# Mutations in an antibody Fv against a Methanotrichaceae thioredoxin

Target, thioredoxin from Methanotrichaceae (possibly a single domain): MRSQDERAAFPEVVLTEFYTEACGFCREEAMILEELAEVFARKVEFRRIDAQVEGRLAEEQVVFNVPTLILERDGELVERFNGFVAGERLERAIRDALR

Starting Fv, numbered sequentially along each chain: VH: EVKLEESGGGLVQPGGSMKLSCAASGFKFKAYDMDWVRQSPEKGLEWVAEISRSSNDGAIHYAESVKGRFTVSRDDSKSSVYLQMNSLRAEDTGIYYCSGIQLYYWGQGTLVTVSA VL: QVVLTQSPGIMSASPGEKVTITCSASSSLYNIYWFQQKPGTSPKLWIYSTSMLLSGVPARFRGSGSGTSYSLTISRMEAEDAATYYCQQNENFPFTFGGGTKLEIK

Predicted complex (target, then binder):
């Protein structure tokens, strides 16, 4: 049985960004995600996946544009963002997913 | 298996109206933007319109050549997207494709012929 | 809107020949997408984000370019590569396609 602290470290909400090294908008998005990770620490897991390195995973998620952000709750798709996303929009979507 | 199936095409007179439908299955339709793309021998492929996923307030964009004449809409409960075409012109003749998931999935197309 | 100009409009190539198709953009882009279409079928996404091959696309295909200049290259032409190729941009509304390049086998 996991401790209370370990259960608190596995958030229900996950935001995944698919990026590539050559993507200028992805670098801008990464800065936004760093800020949101501070805001939502312990509540949201933020993941970044290099679509060139993980090409099969990107294709399985039908990721053919970068950046692509996938917001999930309890493993279920909540929202998918194709292209650069402003921090205010992401924050709103995350807060809605946490309710 | 993802499927997109267009319907509603046919022969119509200039100035007339027609509504195309696209039925989707095999994916979580409401989470994705949907597009209409048309094709003719003279113009090749031409993007027509996009309607965003409903969680993005269903934002809509049109090609300049169809603005004011065409209206795209979606019904998530039926996993369907529609294209209402009004004031049709001869240059609107072509095969109309429904496309989704970043233009990765395409239907087979429905032919629209605008001719007197 | 961003105009994509493909060159050539039509070309033929013998088996084994190197093929290069170009796509020129009227303004700078981050990426170009390539579609393959054979007669009587819907277009297929072939190369995404300029250089990323879809699963099942033969390794003889390559996409490259940046800014306003992009290309699709086939290192060794095969008969099955005969098709029409379209470039596409989806960074700026309205989305636009190039005029297409019809590639025939000799």
């Amino acid at each position: 049985m996991r401790s209370q602290d370990e259960r608190a470290a596995f958030p229900e909400v996950v935001l995944t960004e698919f990026y590539t090294e050559a993507c200028g908008f992805c670098r801008e998005e990464a800065m936004i995600l760093e800020e949101l990770a501070e805001v939502f620490a312990r509540k949201v897991e933020f993941r970044r996946i290099d679509a060139q390195v993980e090409g099969r995973l990107a294709e399985e998620q039908v990721v053919f544009n970068v950046p692509t952000l996938i917001l999930e709750r309890d493993g279920e798709l909540v929202e998918r963002f194709n292209g650069f996303v402003a921090g205010e929009r992401l924050e709103r979507a995350i807060r809605d997913a946490l309710r | 298996e993802v499927k997109l199936e267009e319907s509603g095409g046919g022969l119509v007179q200039p100035g007339g109206s027609m509504k195309l439908s696209c039925a989707a299955s095999g994916f979580k339709f409401k989470a994705y933007d949907m597009d209409w793309v048309r094709q003719s021998p003279e113009k090749g492929l031409e993007w027509v319109a996009e309607i965003s996923r409903s969680s993005n307030d269903g934002a809509i964009h049109y090609a300049e050549s169809v603005k004011g004449r065409f209206t795209v809409s979606r019904d998530d409960s039926k996993s369907s997207v529609y294209l209402q075409m009004n004031s049709l012109r001869a240059e609107d003749t072509g095969i109309y494709y429904c496309s989704g998931i970043q233009l990765y999935y395409w239907g087979q197309g429905t032919l629209v012929t605008v001719s007197a | 809107q961003v105009v994509l100009t493909q060159s050539p409009g039509i070309m033929s190539a013998s088996p084994g020949e190197k093929v290069t198709i170009t796509c020129s953009a009227s303004s700078s882009l981050y990426n170009i997408y390539w579609f393959q279409q054979k007669p009587g079928t819907s277009p297929k996404l072939w190369i995404y984000s300029t250089s990323m091959l879809l699963s099942g696309v033969p390794a003889r295909f390559r996409g490259s370019g940046s800014g306003t200049s992009y290309s699709l290259t086939i290192s060794r032409m095969e008969a099955e590569d005969a098709a029409t190729y379209y470039c596409q941009q989806n960074e700026n509304f309205p989305f636009t396609f190039g005029g297409g390049t019809k590639l025939e086998i000799k």

All structures and mutational effects described here were computed, and none was measured by experiment.

## VH S55->G + VH I101->T + VL Y30->D + VL S51->N

Our model suggested that VH S55->G + VH I101->T + VL Y30->D + VL S51->N enhanced recognition of the target. VH G55 gave up serine's hydrogen bond to target E79 but kept the backbone bond to target R89, while VH T101 still rested against target V62. VL D30 lost tyrosine's contact with target F25, and VL N51 only grazed target Q52. Elsewhere, VH R53 settled against target R80 and F81. These mixed changes did not clearly explain the gain, and all four mutations were carried forward.

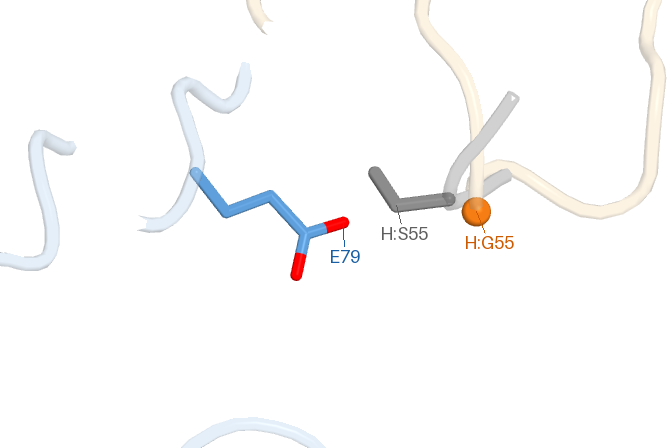
VH S55->G beside target E79, with the old side chain in gray, the new in orange and the target in blue. Only one of the repeated predictions is pictured each time, with dashes for its possible hydrogen bonds; a bond that most other predictions lack is treated as absent in the text.

## VH A31->G + VH Y104->H

VH A31->G + VH Y104->H gave a far poorer predicted binder than the best design so far. VH A31 had lain against target L77, and VH Y104 against target F64. Both replacements offered less nonpolar surface, a possible cause, but the variant could not be placed reliably on the target.

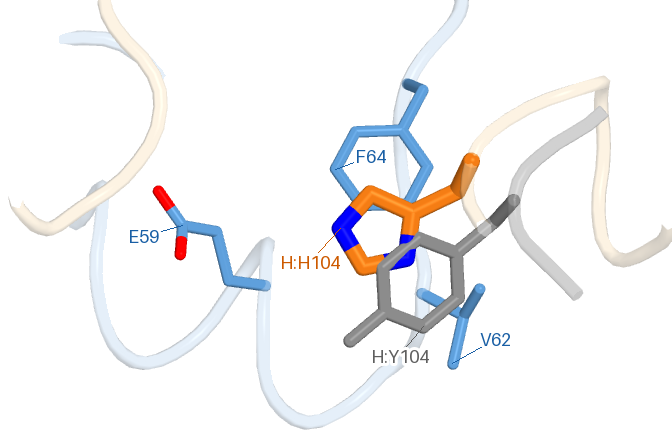
VH Y104->H with target E59, V62 and F64.

## VH R53->N

With VH R53->N, predicted binding rose sharply over the best design so far. This CDR-H2 arginine had packed along the target strand from E79 to F81 and formed a salt bridge with E79, but it also sat near the positive target R89. Asparagine retained only the hydrogen bond to the target R80 backbone, while neighboring VH S54 gained bonds to target E79 and R89. Relief of charge repulsion probably outweighed the lost salt bridge. The mutation was kept.

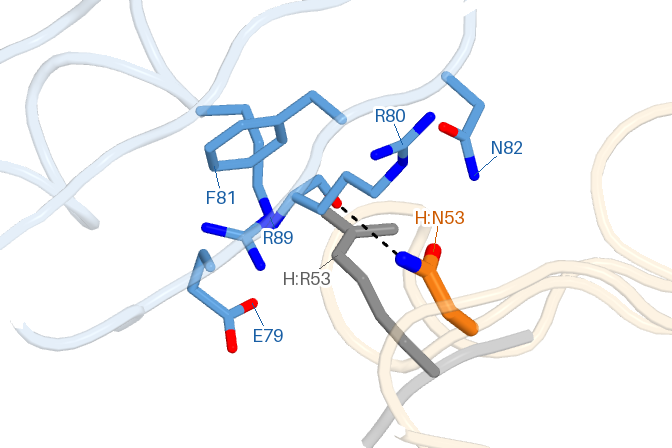
VH R53->N with target E79, R80, F81, N82 and R89.

## VH Y32->R + VH Y104->P + VH Y105->P + VL S49->A

The computed outcome of VH Y32->R + VH Y104->P + VH Y105->P + VL S49->A for target engagement was a loss. VH R32 preserved tyrosine's packing against target V62 and R80 and bonded to the V62 backbone, but brought a positive charge close to R80. VH P104 kept its contact with target F64 but not V62, while VH P105 and VL A49 made little or no contact. Repulsion was a plausible cause, although consecutive prolines might also have strained CDR-H3.

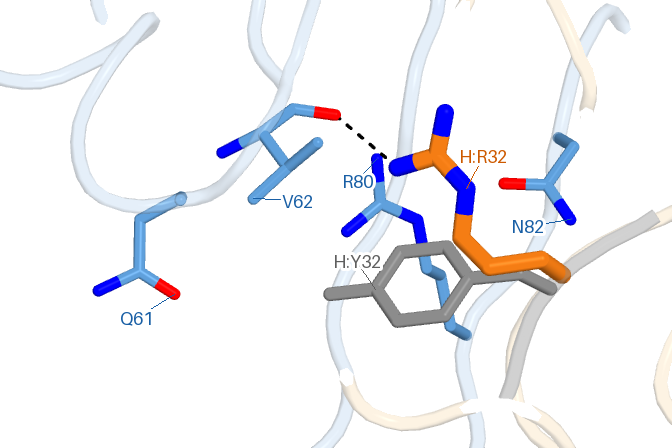
VH Y32->R with target Q61, V62, R80 and N82.

## VH G55->Y

The effect of VH G55->Y on modelled binding, judged against the best design so far, was a reduction. Glycine's backbone hydrogen bonds to target E79 and R89 gave way to tyrosine packing against target E79 and F81, and VH S54 also lost its bond to E79. The ring may have displaced this closely fitted stretch of CDR-H2.

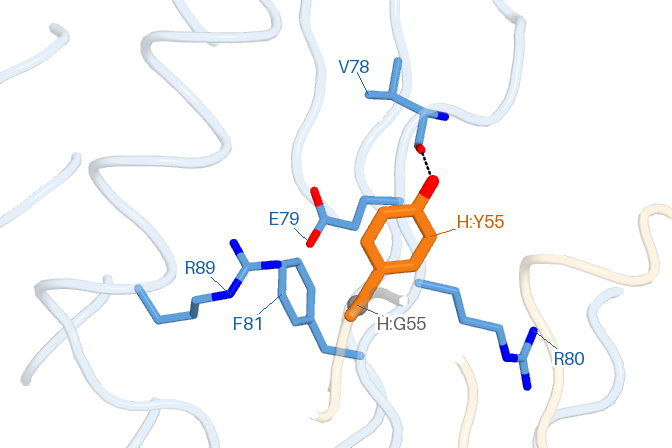
VH G55->Y with target V78 to F81 and R89.

## VH A31->D + VH D33->N

Our model indicated that VH A31->D + VH D33->N improved recognition. In CDR-H1, VH D31 kept alanine's contact with target R80 and added packing against target L77 and a backbone hydrogen bond to target N82. VH N33 bonded to the backbone of N82, where aspartate had bonded to its side chain, and VH N53 now engaged N82 too. Unlike aspartate, asparagine has a side chain that can donate hydrogen bonds, which may have suited this network. VH S54 and G55 lost some bonds, but the pair was carried forward.

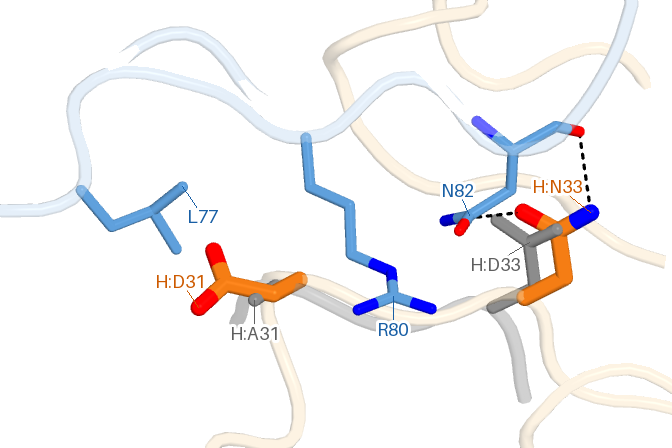
VH A31->D + VH D33->N with target L77, R80 and N82.

## VH N33->F

VH N33->F was predicted to make a much poorer binder than the best design so far. Phenylalanine still touched target N82 but could not hydrogen-bond to its backbone, and VH D31 and N53 lost their bonds to that residue as well. Renewed CDR-H2 bonds to target E79 and R89 did not compensate, suggesting that the polar network around N82 mattered more.

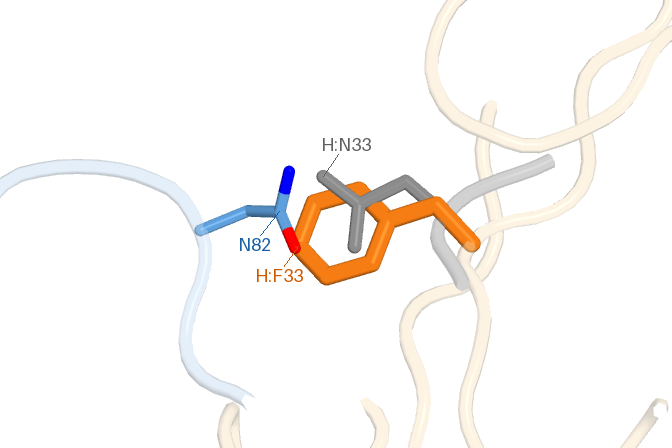
VH N33->F beside target N82.

## VH Q102->T + VH Y104->P

With VH Q102->T + VH Y104->P, computed binding stayed about level with the best design so far. These smaller CDR-H3 residues maintained packing against target N65 and F64, respectively. New contacts between VL Y48 and target E59 may have offset those lost between VH T101 and target V62 and between VL N31 and target T20.

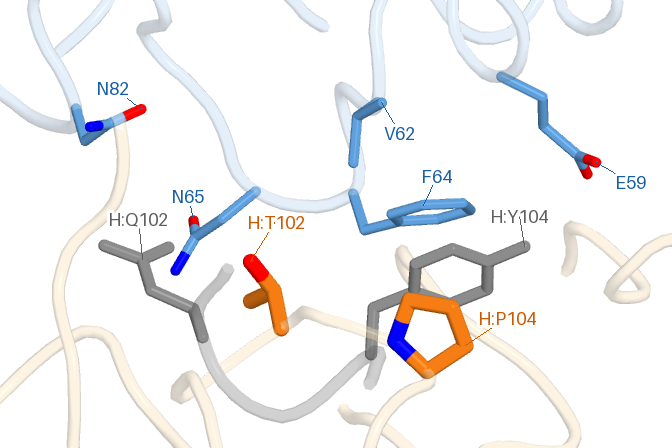
VH Q102->T + VH Y104->P with target E59, V62, F64, N65 and N82.

## VH Q102->T

The predicted outcome of VH Q102->T alone was essentially no change in engagement. Threonine lay against target N65 as glutamine had, so the longer amide side chain appeared dispensable.

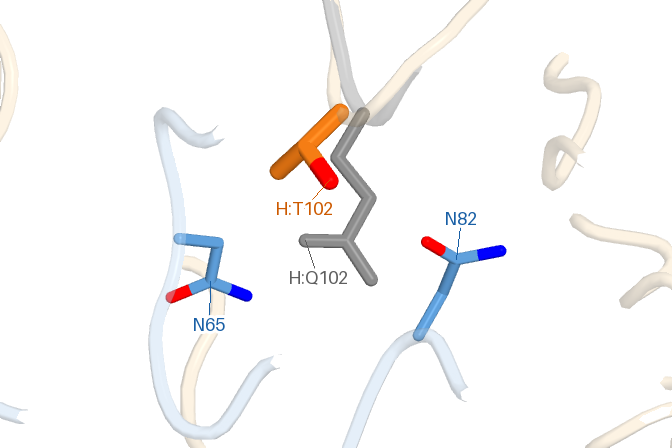
VH Q102->T with target N65 and N82.

## VH Y104->P

The effect of VH Y104->P alone on expected binding was neutral. Proline's nonpolar ring still met target F64, the surrounding contacts shifted as they had when it was paired with VH T102, and VH D57 gained a salt bridge to target R92. An aromatic residue therefore seemed unnecessary here.

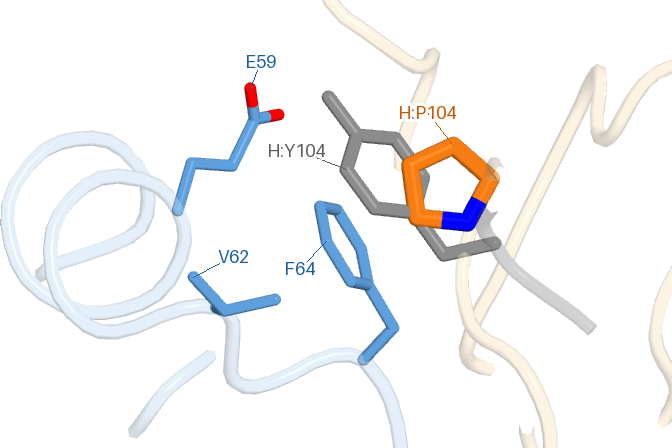
VH Y104->P with target E59, V62 and F64.

## VH Y32->F + VH Y104->P

Our model suggested that VH Y32->F + VH Y104->P did not appreciably affect recognition. VH F32 took over tyrosine's packing against target V62 and R80, and VH P104 stayed on target F64. VL Y48 again reached target E59 while contacts from VH T101 and VL N31 lapsed, apparently an even exchange.

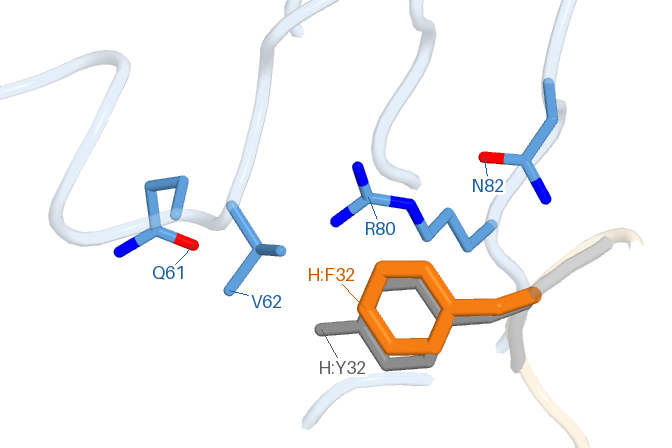
VH Y32->F, from the double mutant, with target Q61, V62, R80 and N82.

## VH Y32->F

VH Y32->F by itself gave a binder predicted to be on par with the best design so far. Packing against target V62 and R80 survived removal of the hydroxyl, implying that the ring supplied the useful contact.

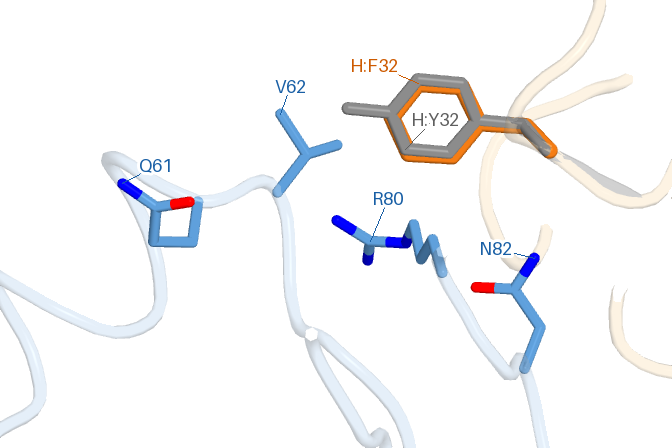
VH Y32->F with target Q61, V62, R80 and N82.

## VH M34->L

VH M34->L left modelled binding flat. Neither methionine nor leucine made a stable target contact from this CDR-H1 position, consistent with a conservative swap outside the interface. None of these neutral mutations was retained.

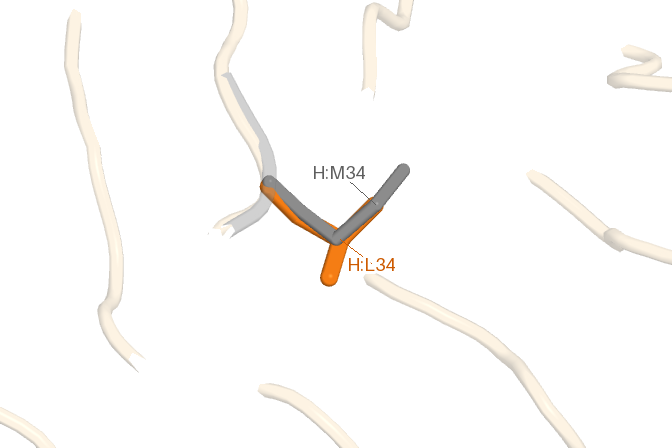
VH M34->L, with no target residue near enough to draw.

## VH N33->D + VH G55->S + VL D30->Y + VL N51->S

The computed outcome of VH N33->D + VH G55->S + VL D30->Y + VL N51->S, all reversions to starting residues, was a large loss of engagement. VH D33 bonded to the side chain of target N82 instead of its backbone, and VH N53 lost its bond to N82. VL Y30 packed against target A22 and G24 but lacked aspartate's bond to the G24 backbone. By contrast, VH S55 gained contacts along target E79 to F81, and VL S51 still bonded to target Q52. This pointed toward VH 33 and VL 30, although neither reversion was isolated.

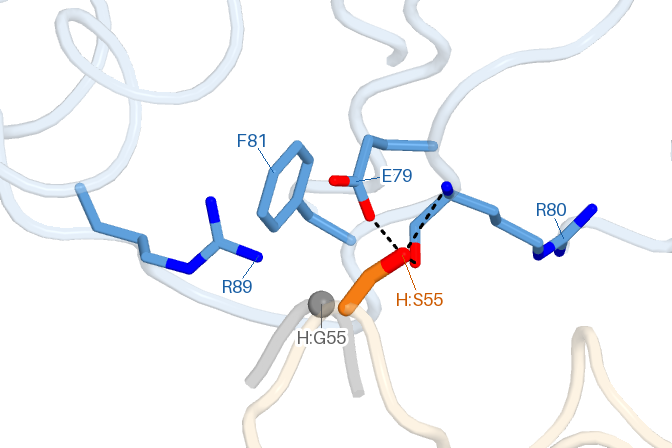
VH G55->S with target E79, R80, F81 and R89.

## VH Y32->T + VH N53->T + VH N56->D + VL S55->E

The effect of VH Y32->T + VH N53->T + VH N56->D + VL S55->E on predicted binding was a severe reduction. VH Y32 had packed against target V62 and R80, the two VH asparagines had together bonded to target R80, N82 and F84, and VL S55 had bonded to target E59. No dependable complex emerged, so the cause remained uncertain. Loss of the ring, loss of the amides and placement of glutamate beside the acidic E59 were all possibilities.

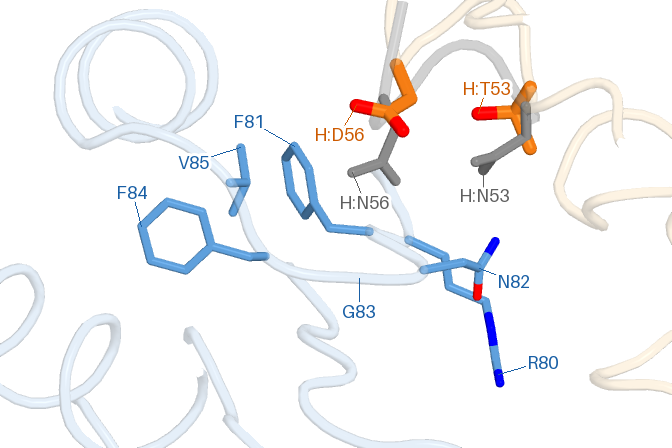
VH N56->D + VH N53->T, superimposed on the earlier design's pose, with target R80 to V85.

## VH D31->F + VL D30->Y

Our model indicated that VH D31->F + VL D30->Y hindered recognition. VH F31 spread across target L77 to R80 but lost the backbone bond to target N82. VL Y30 merely rested against target G24, whereas aspartate had bonded to its backbone and touched target A22 and C23. The broader aromatic packing in VH apparently failed to repay the lost polar contacts, though either mutation could have been responsible.

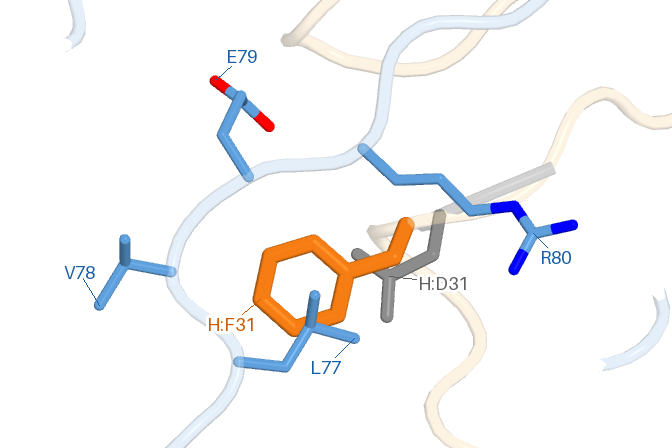
VH D31->F with target L77, V78, E79 and R80.

## VH D57->N + VH T101->S + VL Y48->I + VL S49->D

VH D57->N + VH T101->S + VL Y48->I + VL S49->D yielded a far weaker predicted binder than the best design so far. VH N57 forfeited the salt bridge to target R89, and VH S101, lacking threonine's methyl group, only brushed target V62. In the framework, VL I48 still met target F64 but lost tyrosine's bond to the target G55 backbone. VL D49 kept its backbone bond to target Q52 and added packing there and at target T20. Several separate losses may have accumulated.

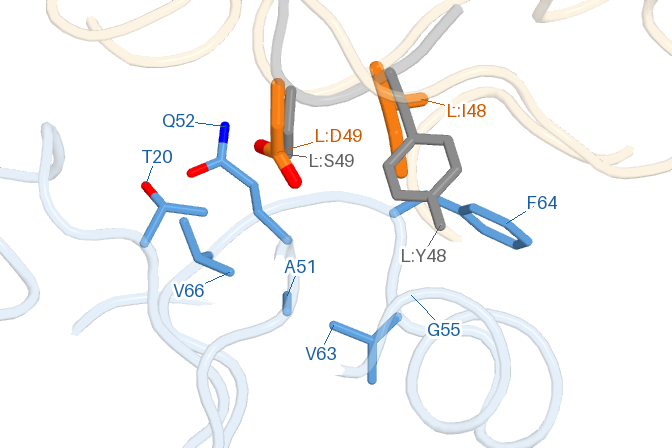
VL S49->D + VL Y48->I with target residues including T20, Q52, G55 and F64.

## VH D31->S

With VH D31->S, computed binding was about unchanged, and the mutation was not adopted. Serine lost contact with target L77 but preserved the packing against target R80 and the backbone bond to target N82. CDR-H2 meanwhile gained interactions with target E79 and R92. A negative charge at VH 31 thus seemed inessential.

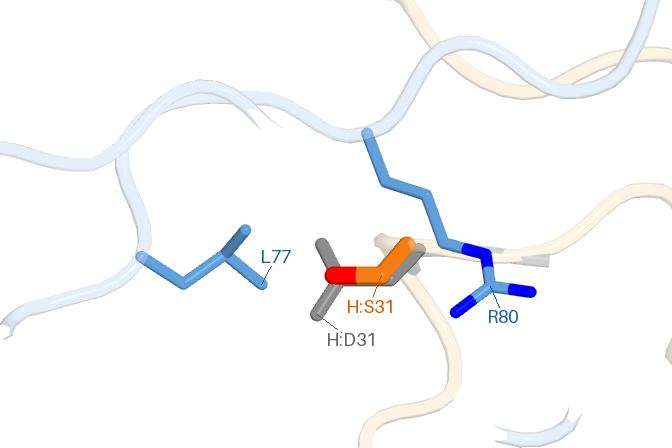
VH D31->S with target L77 and R80.

## The best design and what the predictions favored

The best design overall combined VH A31->D + VH D33->N + VH R53->N + VH S55->G + VH I101->T + VL Y30->D + VL S51->N. It was predicted to bind far better than the starting Fv, through a confidently modelled interface.

Its sequence: VH: EVKLEESGGGLVQPGGSMKLSCAASGFKFKDYNMDWVRQSPEKGLEWVAEISNSGNDGAIHYAESVKGRFTVSRDDSKSSVYLQMNSLRAEDTGIYYCSGTQLYYWGQGTLVTVSA VL: QVVLTQSPGIMSASPGEKVTITCSASSSLDNIYWFQQKPGTSPKLWIYSTNMLLSGVPARFRGSGSGTSYSLTISRMEAEDAATYYCQQNENFPFTFGGGTKLEIK

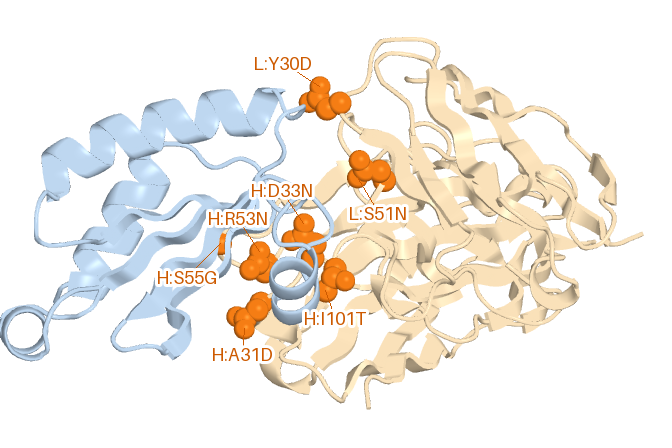
The whole final complex, with the target in pale blue, the binder in pale orange and side chains that differ from the start as orange spheres.

The predictions favored compact hydrogen-bonding residues along target R80 to F84, especially around N82. The clearest evidence supported asparagine at VH 33 and VH 53, with VH N56 extending the network. Nearby, aspartate or serine suited VH 31, tyrosine or phenylalanine suited VH 32, and glycine was preferred to tyrosine at VH 55.

Target F64 was surrounded by the largely nonpolar side chains of VL L45, Y48 and L54 and by VH 104, where tyrosine and proline served equally. Against target N65, VH 102 accepted glutamine or threonine. Support for VH D57 opposite target R89, VH T101 against target V62 and VL D30 beside target A22 to G24 was more tentative, since it came only from combined mutations.

The predictions argued against arginine at VH 53 and possibly VH 32, near target R89 and R80. They also disfavored bulky aromatics at VH 33 and VH 55, and perhaps at VH 31 and VL 30, where the rings came at the expense of hydrogen bonds.